# Mutations in a minibinder designed against a MaoC-like domain-containing protein

Target, a MaoC-like domain-containing protein from Chloroflexota: MEYLEDQEEKRIQALEPGDKFTTRWGTMSEGMIDSFVRLLGLDHPLFLSDEYAKKLGFKSRVSTGILTFGYMMGLLYKAGLLRDGIYMGTDKCTHRLPVFPGDMIRGEIELLDKRVTSKGDRIVVHYHWQVRNQNDEIVSDGINTCMFPATW

Starting binder: KKKRYKPWNDLFFGGGDEAALKAFAKAYKIFQKIKNKVSDPDELARLLAEASDELVAEFAEEFDEESTAEYREDLDEFAEMYKAQLEEAQR

The two are predicted to dock like this:
């Protein structure tokens, strides 16, 4: 698995239903978890303390599922996929496996549908997304709705 | 009255208790050990189902019937995920 592959920039408007897209890898670092947890006040010791997490049976503290989702959205954005878009919402967001500090993650999406709004100036897309770790395990998944300009 | 369990997805905002977290961590560790030793999807499914039966039986000693049913559903979903990922990897 090549962690440093180049990423071609791609706009979601250029995709058709059934098309897939995969981001570059990102690292879930210790500092990222600390900053996110402190910013949002999600300071349960599971997210901050290796000692606490190990007593529960985990190998280390665990990142929050919200951070995993947010980081995946950032990877999609860096690829150009979400450029000029409005995020409308997520359905069926499920966090399946723990993400530990130092894990590598990437987003994989499949465009489910694309339709033009009644005014004709925007498109609405639905896409299924999956976050995979360095072991190719799905750690989270869901369905997003986003809106984009019809001319891009 | 026995304890009440909430599924893992409800825990990601710190809403769960230590008993629920321990139950998930135990299942995760056991499933990881089995997954790492098995390369046949049907055998993996069989072994995870067997482990799930043992986990549920132990869980039921401390948690009510509704919680035990929810825990079983979480384990079933967890086992199905591992089987599906193994099948995908072998295509």
């Amino acid at each position: 698995m090549e962690y440093l592959e180049d990423q071609e920039e791609k706009r979601i408007q250029a995709l058709e239903p059934g098309d897939k897209f995969t981001t570059r890898w990102g690292t879930m670092s210790e500092g990222m978890i600390d900053s996110f947890v402190r910013l949002l006040g999600l300071d349960h010791p599971l997210f901050l303390s290796d000692e606490y997490a190990k007593k529960l049976g985990f190998k280390s503290r665990v990142s929050t599922g919200i951070l995993t989702f947010g980081y995946m959205m950032g990877l999609l954005y860096k690829a150009g996929l979400l450029r000029d878009g409005i995020y409308m919402g997520t359905d069926k967001c499920t966090h399946r496996l723990p993400v530990f500090p130092g894990d590598m993650i990437r987003g994989e999406i499949e465009l489910l549908d694309k339709r033009v709004t009644s005014k004709g100036d925007r498109i609405v897309v639905h896409y299924h997304w999956q976050v995979r770790n360095q072991n190719d395990e799905i750690v989270s998944d869901g369905i997003n709705t986003c809106m984009f300009p019809a001319t891009w | 009255k026995k304890k009440r369990y909430k599924p893992w997805n409800d825990l990601f905002f710190g809403g769960g208790d230590e008993a629920a977290l321990k139950a998930f961590a135990k299942a995760y560790k056991i499933f990881q050990k089995i997954k790492n030793k098995v390369s046949d999807p049907d055998e993996l499914a069989r072994l995870l189902a067997e482990a799930s039966d043992e986990l549920v039986a132990e869980f039921a000693e401390e948690f009510d019937e509704e919680s035990t049913a929810e825990y079983r559903e979480d384990l079933d979903e967890f086992a199905e995920m591992y089987k599906a990922q193994l099948e995908e990897a072998q295509r």

All structures and outcomes are computed, not measured, with each effect judged by comparing predicted interfaces.

## 1. E77D, Q85F

In binder helix 4, E77 forms a salt bridge with target R96, and Q85 rests against target E137. The modelled interface is essentially unchanged, so the starting design stays. F85 reaches target L97, E137 and I138, but the shorter D77 loses the bridge, and gain and loss may cancel.

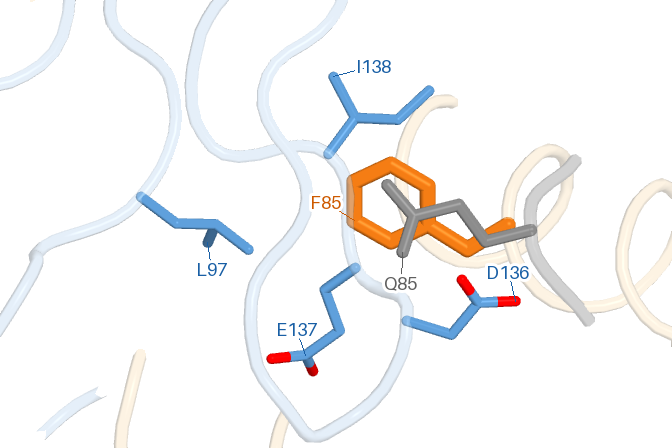
Q85F beside target L97, E137 and I138, with the old side chain gray, the new one orange and target residues blue. In every panel, a dashed line is a polar contact in that particular model; only those that persist from model to model count as bonds in the text.

## 2. A25N, Y28K

In binder helix 2, A25 lies against target G57 and F58, while Y28 covers L97, P98 and F100. The modelled interface deteriorates sharply, leaving no reliable placement for the binder. Polar side chains probably suit this largely nonpolar patch poorly.

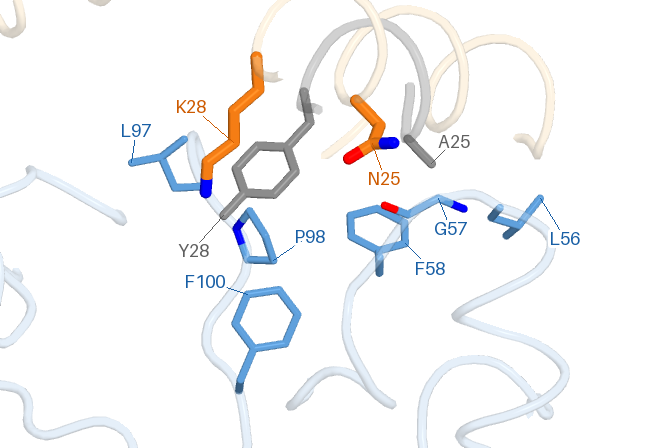
Y28K and A25N near target G57, F58, L97, P98 and F100.

## 3. F13A

F13, in binder helix 1, contacts target I66. With alanine here the modelled interface improves, making this the best design so far. A13 merely grazes target L42, while binder Q85 gains a hydrogen bond to the target's I138 backbone. Several contacts disappear, so the benefit is not obvious, though the ring may have crowded the site.

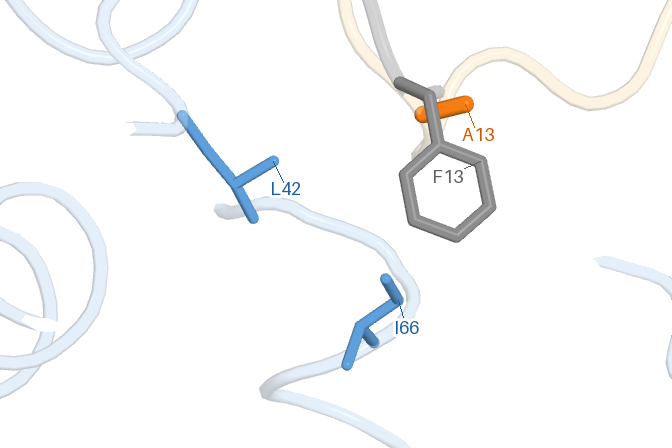
F13A near target L42 and I66.

## 4. D10E, F12Y, F24Y, E88D

Binder D10 has no steady partner, F12 touches target H95, F24 meets target F58 and P98, and E88 pairs with target R132. A large deterioration of the modelled interface follows. Y12 shifts to target V62 and P98, and the other new residues make no lasting contact. Losing both nonpolar packing and a salt bridge could explain the result.

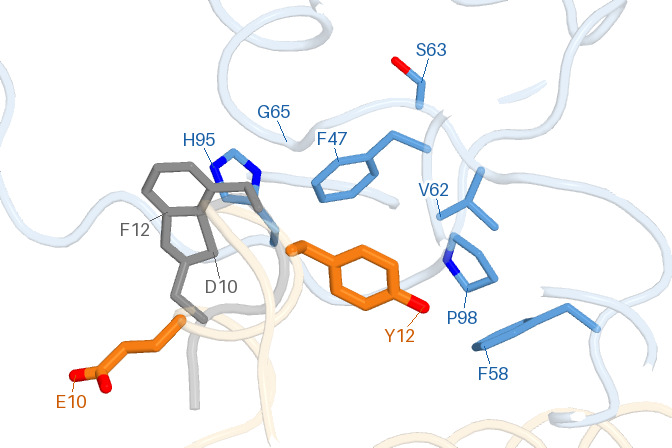
F12Y and D10E near target V62, H95 and P98.

## 5. W8F

W8, in binder helix 1, has no steady target contact. The modelled interface deteriorates with this mutation. F8 only brushes target H95, and hydrogen bonds from binder E18 to target Y52 and binder Q85 to target I138 vanish. The effect seems indirect and may depend on the surrounding sequence.

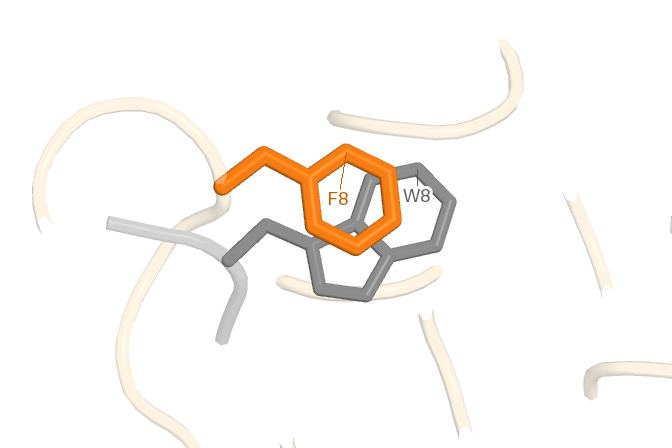
W8F, with no target residue close enough to be drawn.

## 6. F12L, Y28H, K29L

Binder F12 touches target H95, Y28 spans target L97, P98 and F100, and K29 skims target G57. Here the modelled interface deteriorates markedly. L12 nestles against target H95 through P98 and forms a backbone hydrogen bond with G65, but H28 keeps only P98 and L29 has no partner. Reduced coverage at position 28 is a plausible cause.

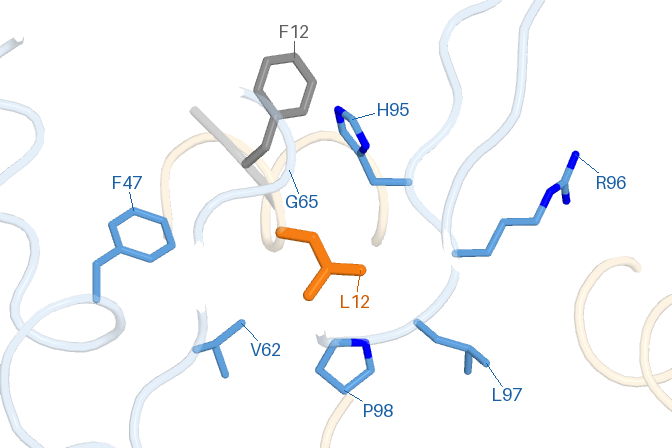
F12L beside target G65 and H95 through P98.

## 7. Y28L, K29Y, M81D, E88W

Binder Y28 and K29 sit as before, while in helix 4 M81 contacts target L97 and E88 pairs with target R132. The modelled interface deteriorates severely, and the binder's position becomes uncertain. Likely liabilities include removing the Y28 ring, placing a charge beside target L97 and giving up the salt bridge.

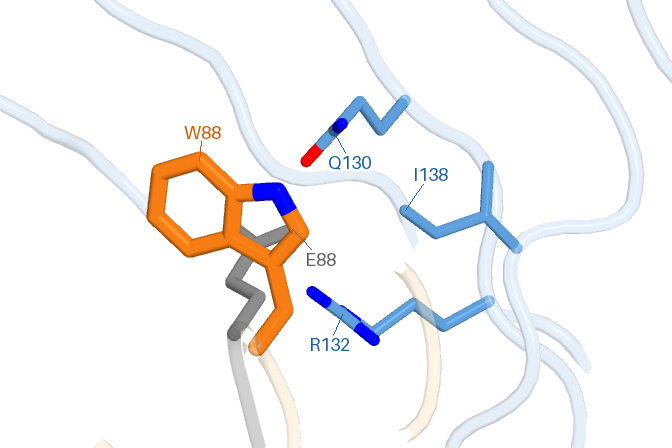
E88W, laid onto the earlier design's pose, near target Q130, R132 and I138.

## 8. G16S, E18R, F24M, A25N

Binder loop residue G16 grazes target H44. In helix 2, E18 hydrogen-bonds to target Y52 and touches L56, while F24 and A25 flank target F58. The variant brings a steep deterioration of the modelled interface, with no dependable pose. As in variant 2, asparagine may fit poorly where alanine sat, although other mutations accompany it both times.

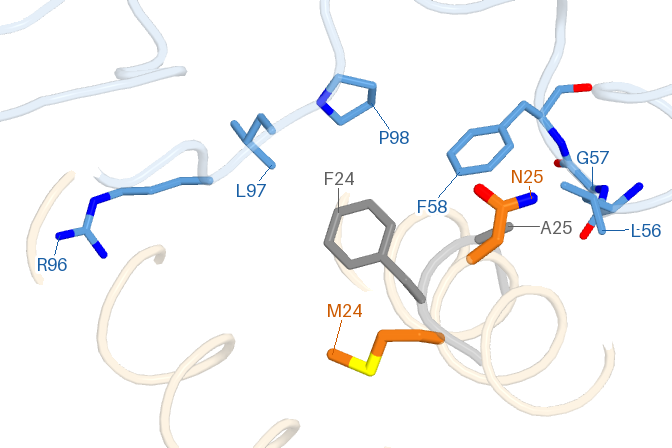
A25N and F24M, laid onto the earlier design's pose, near target G57, F58 and P98.

## 9. L11A, E18D, Q85E, E88Y

Binder L11 has no steady partner, E18 and Q85 hydrogen-bond to target Y52 and the I138 backbone respectively, and E88 pairs with target R132. Again the modelled interface deteriorates greatly, and no placement is trustworthy. Tyrosine cannot form the salt bridge, and E85 may be repelled by target D136 and E137.

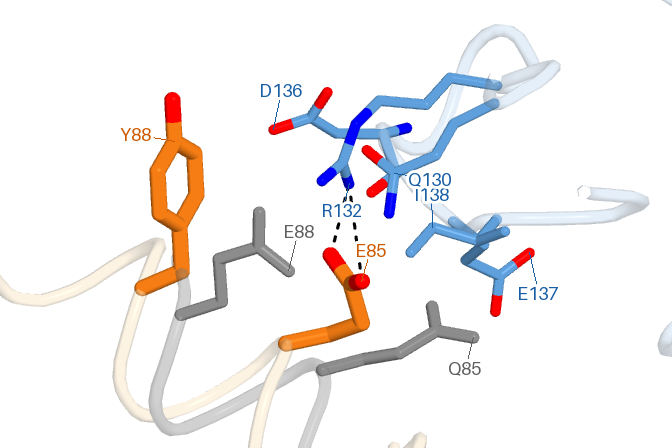
Q85E and E88Y near target R132, D136, E137 and I138.

## 10. P7G, N9S, F12L

Binder loop residue P7 and helix 1 residue N9 lack steady contacts, and F12 touches target H95. The modelled interface improves, and all three mutations are carried forward. G7 remains free, while S9 meets target T94 and H95 and hydrogen-bonds to the H95 backbone. L12 repeats its contacts from variant 6, now with binder Y28 intact. Smaller side chains may let helix 1 settle closer to this target loop.

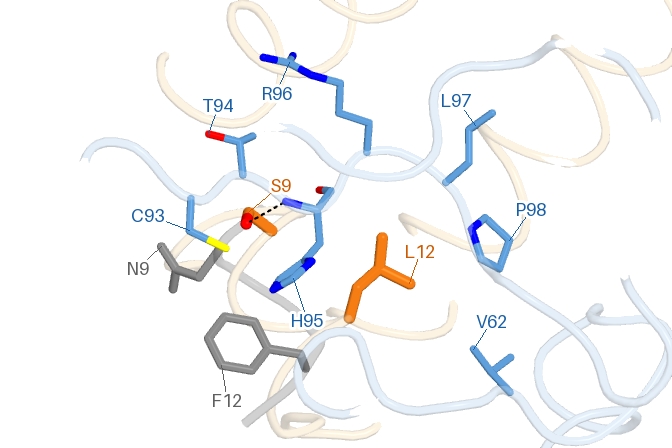
F12L and N9S beside target T94 through P98.

## 11. W8F, L12F

Binder W8 now hydrogen-bonds to the target's R96 backbone, and L12 lies along target H95 through P98. The modelled interface deteriorates substantially. F8 cannot donate that bond, and although F12 keeps most of leucine's contacts, binder A13 loses a backbone hydrogen bond to target T64. The bulkier ring at position 12 may displace helix 1.

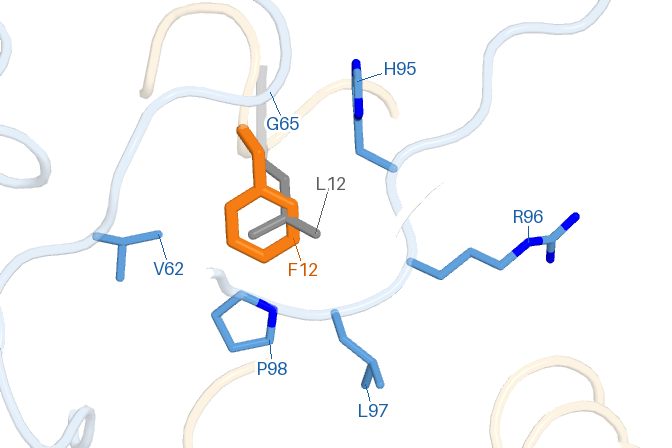
L12F near target V62, G65 and H95 through P98.

## 12. A20E, F78L

A20, in binder helix 2, has no steady partner, while F78 in helix 4 leans on target L97. The modelled interface improves, giving a new best design so far. L78 retains the L97 contact and E20 makes none. With nothing gained elsewhere, the contacts do not explain the improvement.

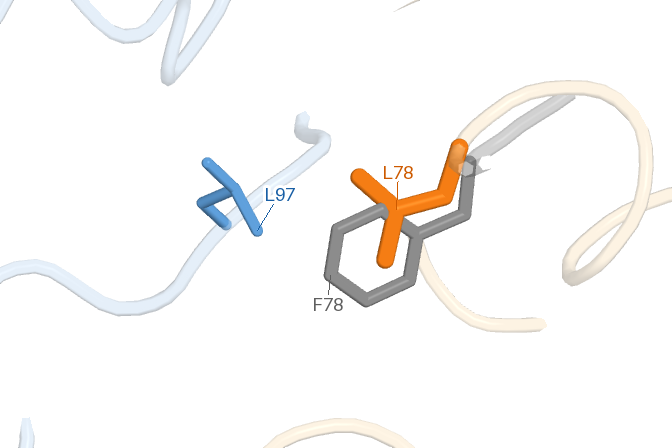
F78L beside target L97.

## 13. L12F, E18A, Y28W, K35L

Binder L12 lines target H95 through P98, E18 touches target Y52 and L56, Y28 covers target L97, P98 and F100, and K35 pairs with target E137. The outcome is a pronounced deterioration of the modelled interface. F12 adds target F58, but A18 makes only glancing contact, W28 keeps just F100, and L35 forfeits the salt bridge. These losses probably outweigh the extra packing.

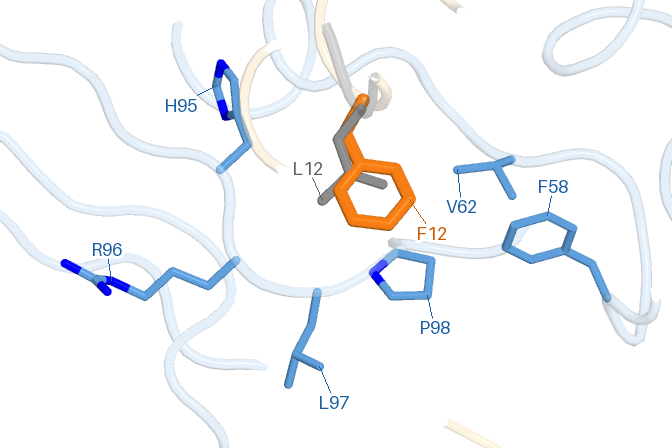
L12F near target F58, V62 and H95 through P98.

## 14. A13F, L21Y, Q85Y

Binder A13 forms a backbone hydrogen bond with target T64, L21 in helix 2 touches target L56, and Q85 skirts target D136 through I138. The modelled interface deteriorates heavily. Each ring gains contacts: F13 with target I66, Y21 with H44 and L46, and Y85 with E137 and the I138 backbone. However, binder Q32 loses its hydrogen bond to target E137. Variant 3 suggests that restoring F13 contributes to the decline.

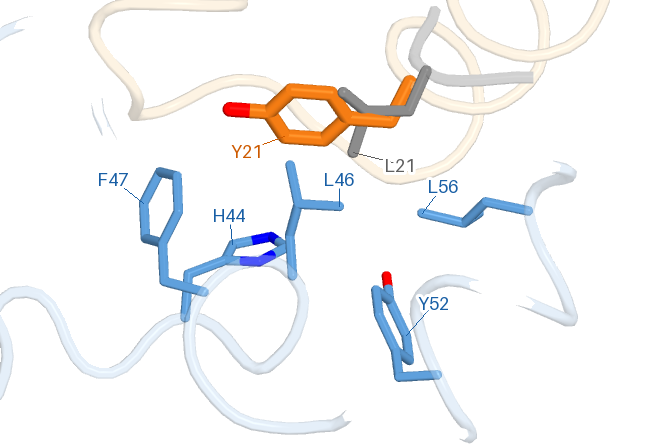
L21Y near target H44, L46 and L56.

## 15. E18D, L21F, Q85H

Binder E18 and L21 both touch target L56, E18 also meets Y52, and Q85 skirts target D136 through I138. This combination makes the modelled interface deteriorate. D18 hydrogen-bonds to target Y52, F21 adds H44 and L46, and H85 bonds to the N135 and D136 backbone. Binder Q32 again loses its bond to target E137, so a ring at position 21 or 85 may shift the binder.

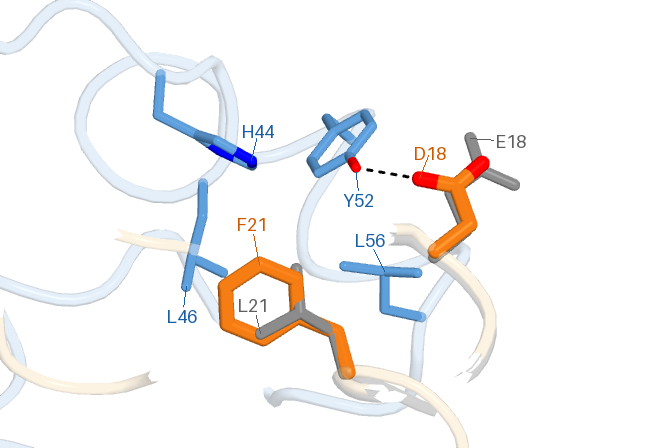
L21F and E18D near target H44, L46, Y52 and L56.

## 16. Y5K, W8F, G14N, M81L

Binder loop residue Y5 has no steady partner, W8 brushes target H95, G14 grazes target H44 and F47, and M81 contacts target L97 and I138. The modelled interface improves, and all four mutations are kept. The first three positions keep much the same contacts, while L81 adds target R96 and binder A13 reaches target I66. Leucine may fit more snugly, though its effect is not isolated. W8F, unfavorable earlier, is at least tolerated here.

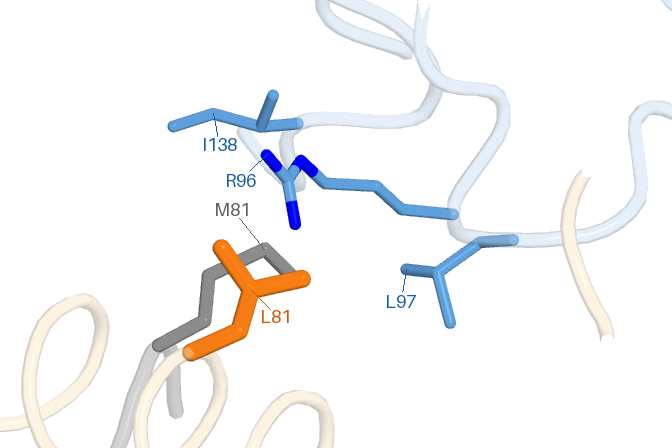
M81L beside target R96, L97 and I138.

## 17. F8H, E18W, Q85Y

Binder F8 brushes target H95, E18 touches target Y52 and L56, and Q85 meets target E137 and the I138 backbone. The modelled interface deteriorates strongly. W18 adds target K55 and Y85 adds packing against I138, but H8 has no partner and binder S9 loses its hold on target T94 and H95. Loosening of helix 1 may be responsible.

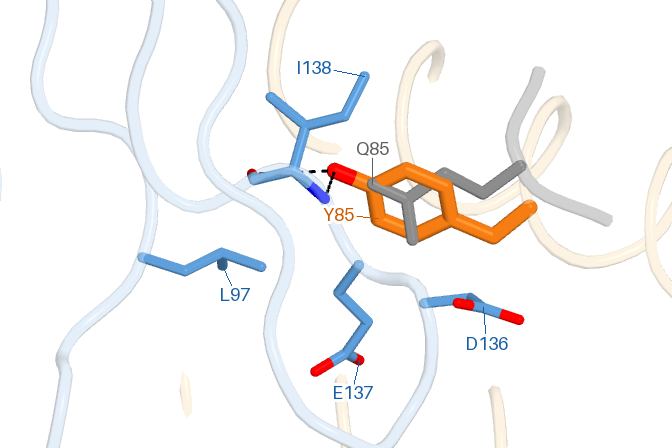
Q85Y near target L97, D136, E137 and I138.

## 18. A13I, Q32G, E88I

Binder A13 contacts target T64 and I66, Q32 in helix 2 hydrogen-bonds to target E137, and E88 pairs with target R132 while lying near the like-charged D136. The modelled interface deteriorates. I13 adds target H95, but G32 and I88 have no partners. The lost polar links probably matter, and isoleucine may crowd position 13.

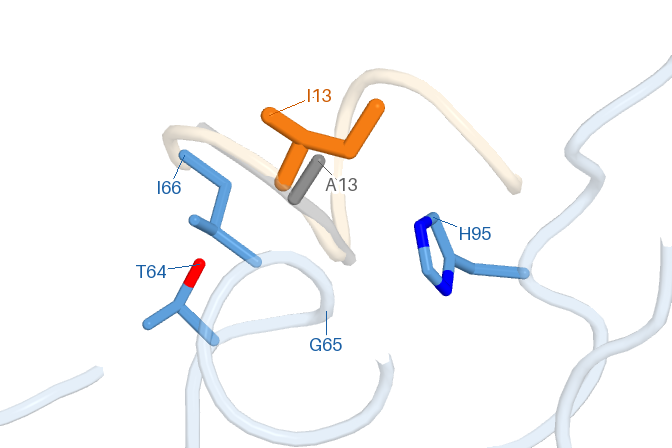
A13I near target T64, G65, I66 and H95.

## What the predictions favor

Variant 16 is the best design overall, with a confidently modelled interface greatly improved over the start: KKKRKKGFSDLLANGGDEAELKAFAKAYKIFQKIKNKVSDPDELARLLAEASDELVAEFAEEFDEESTAEYREDLDELAELYKAQLEEAQR

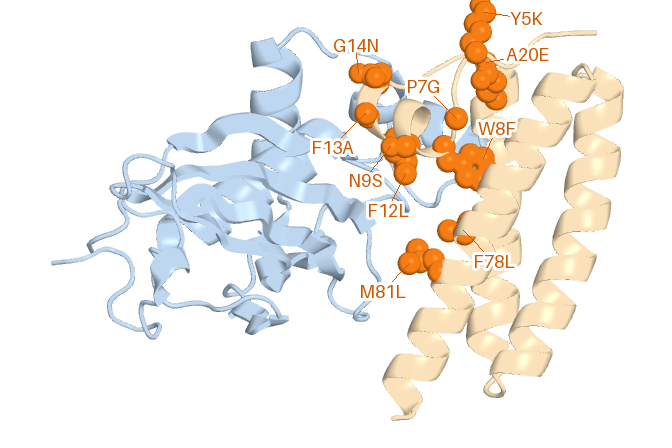
The final complex, with the target pale blue, the binder pale orange and side chains that differ from the start as orange spheres.

The predictions favor nonpolar coverage of target L97 and P98, supplied by binder L12, Y28, L78, L81 and Y82. In helix 1, they favor modest side chains that allow hydrogen bonds to the target: serine at 9, leucine at 12 and alanine at 13. Binder E18, L21, F24 and A25 cover the target's Y52 to F58 stretch. Polar partners complete the interface, with binder Q32 and K35 at target E137, E77 at R96, Q85 at the I138 backbone and E88 at R132.

The predictions argue against rings at binder positions 12, 13 and 21, asparagine at 25, and replacing E18, Y28 or E88. Apart from position 13, this evidence comes from combined mutations, so individual blame is uncertain. Larger side chains that add contacts often accompany a poorer modelled interface, so preserving the existing fit appears to matter more than adding bulk.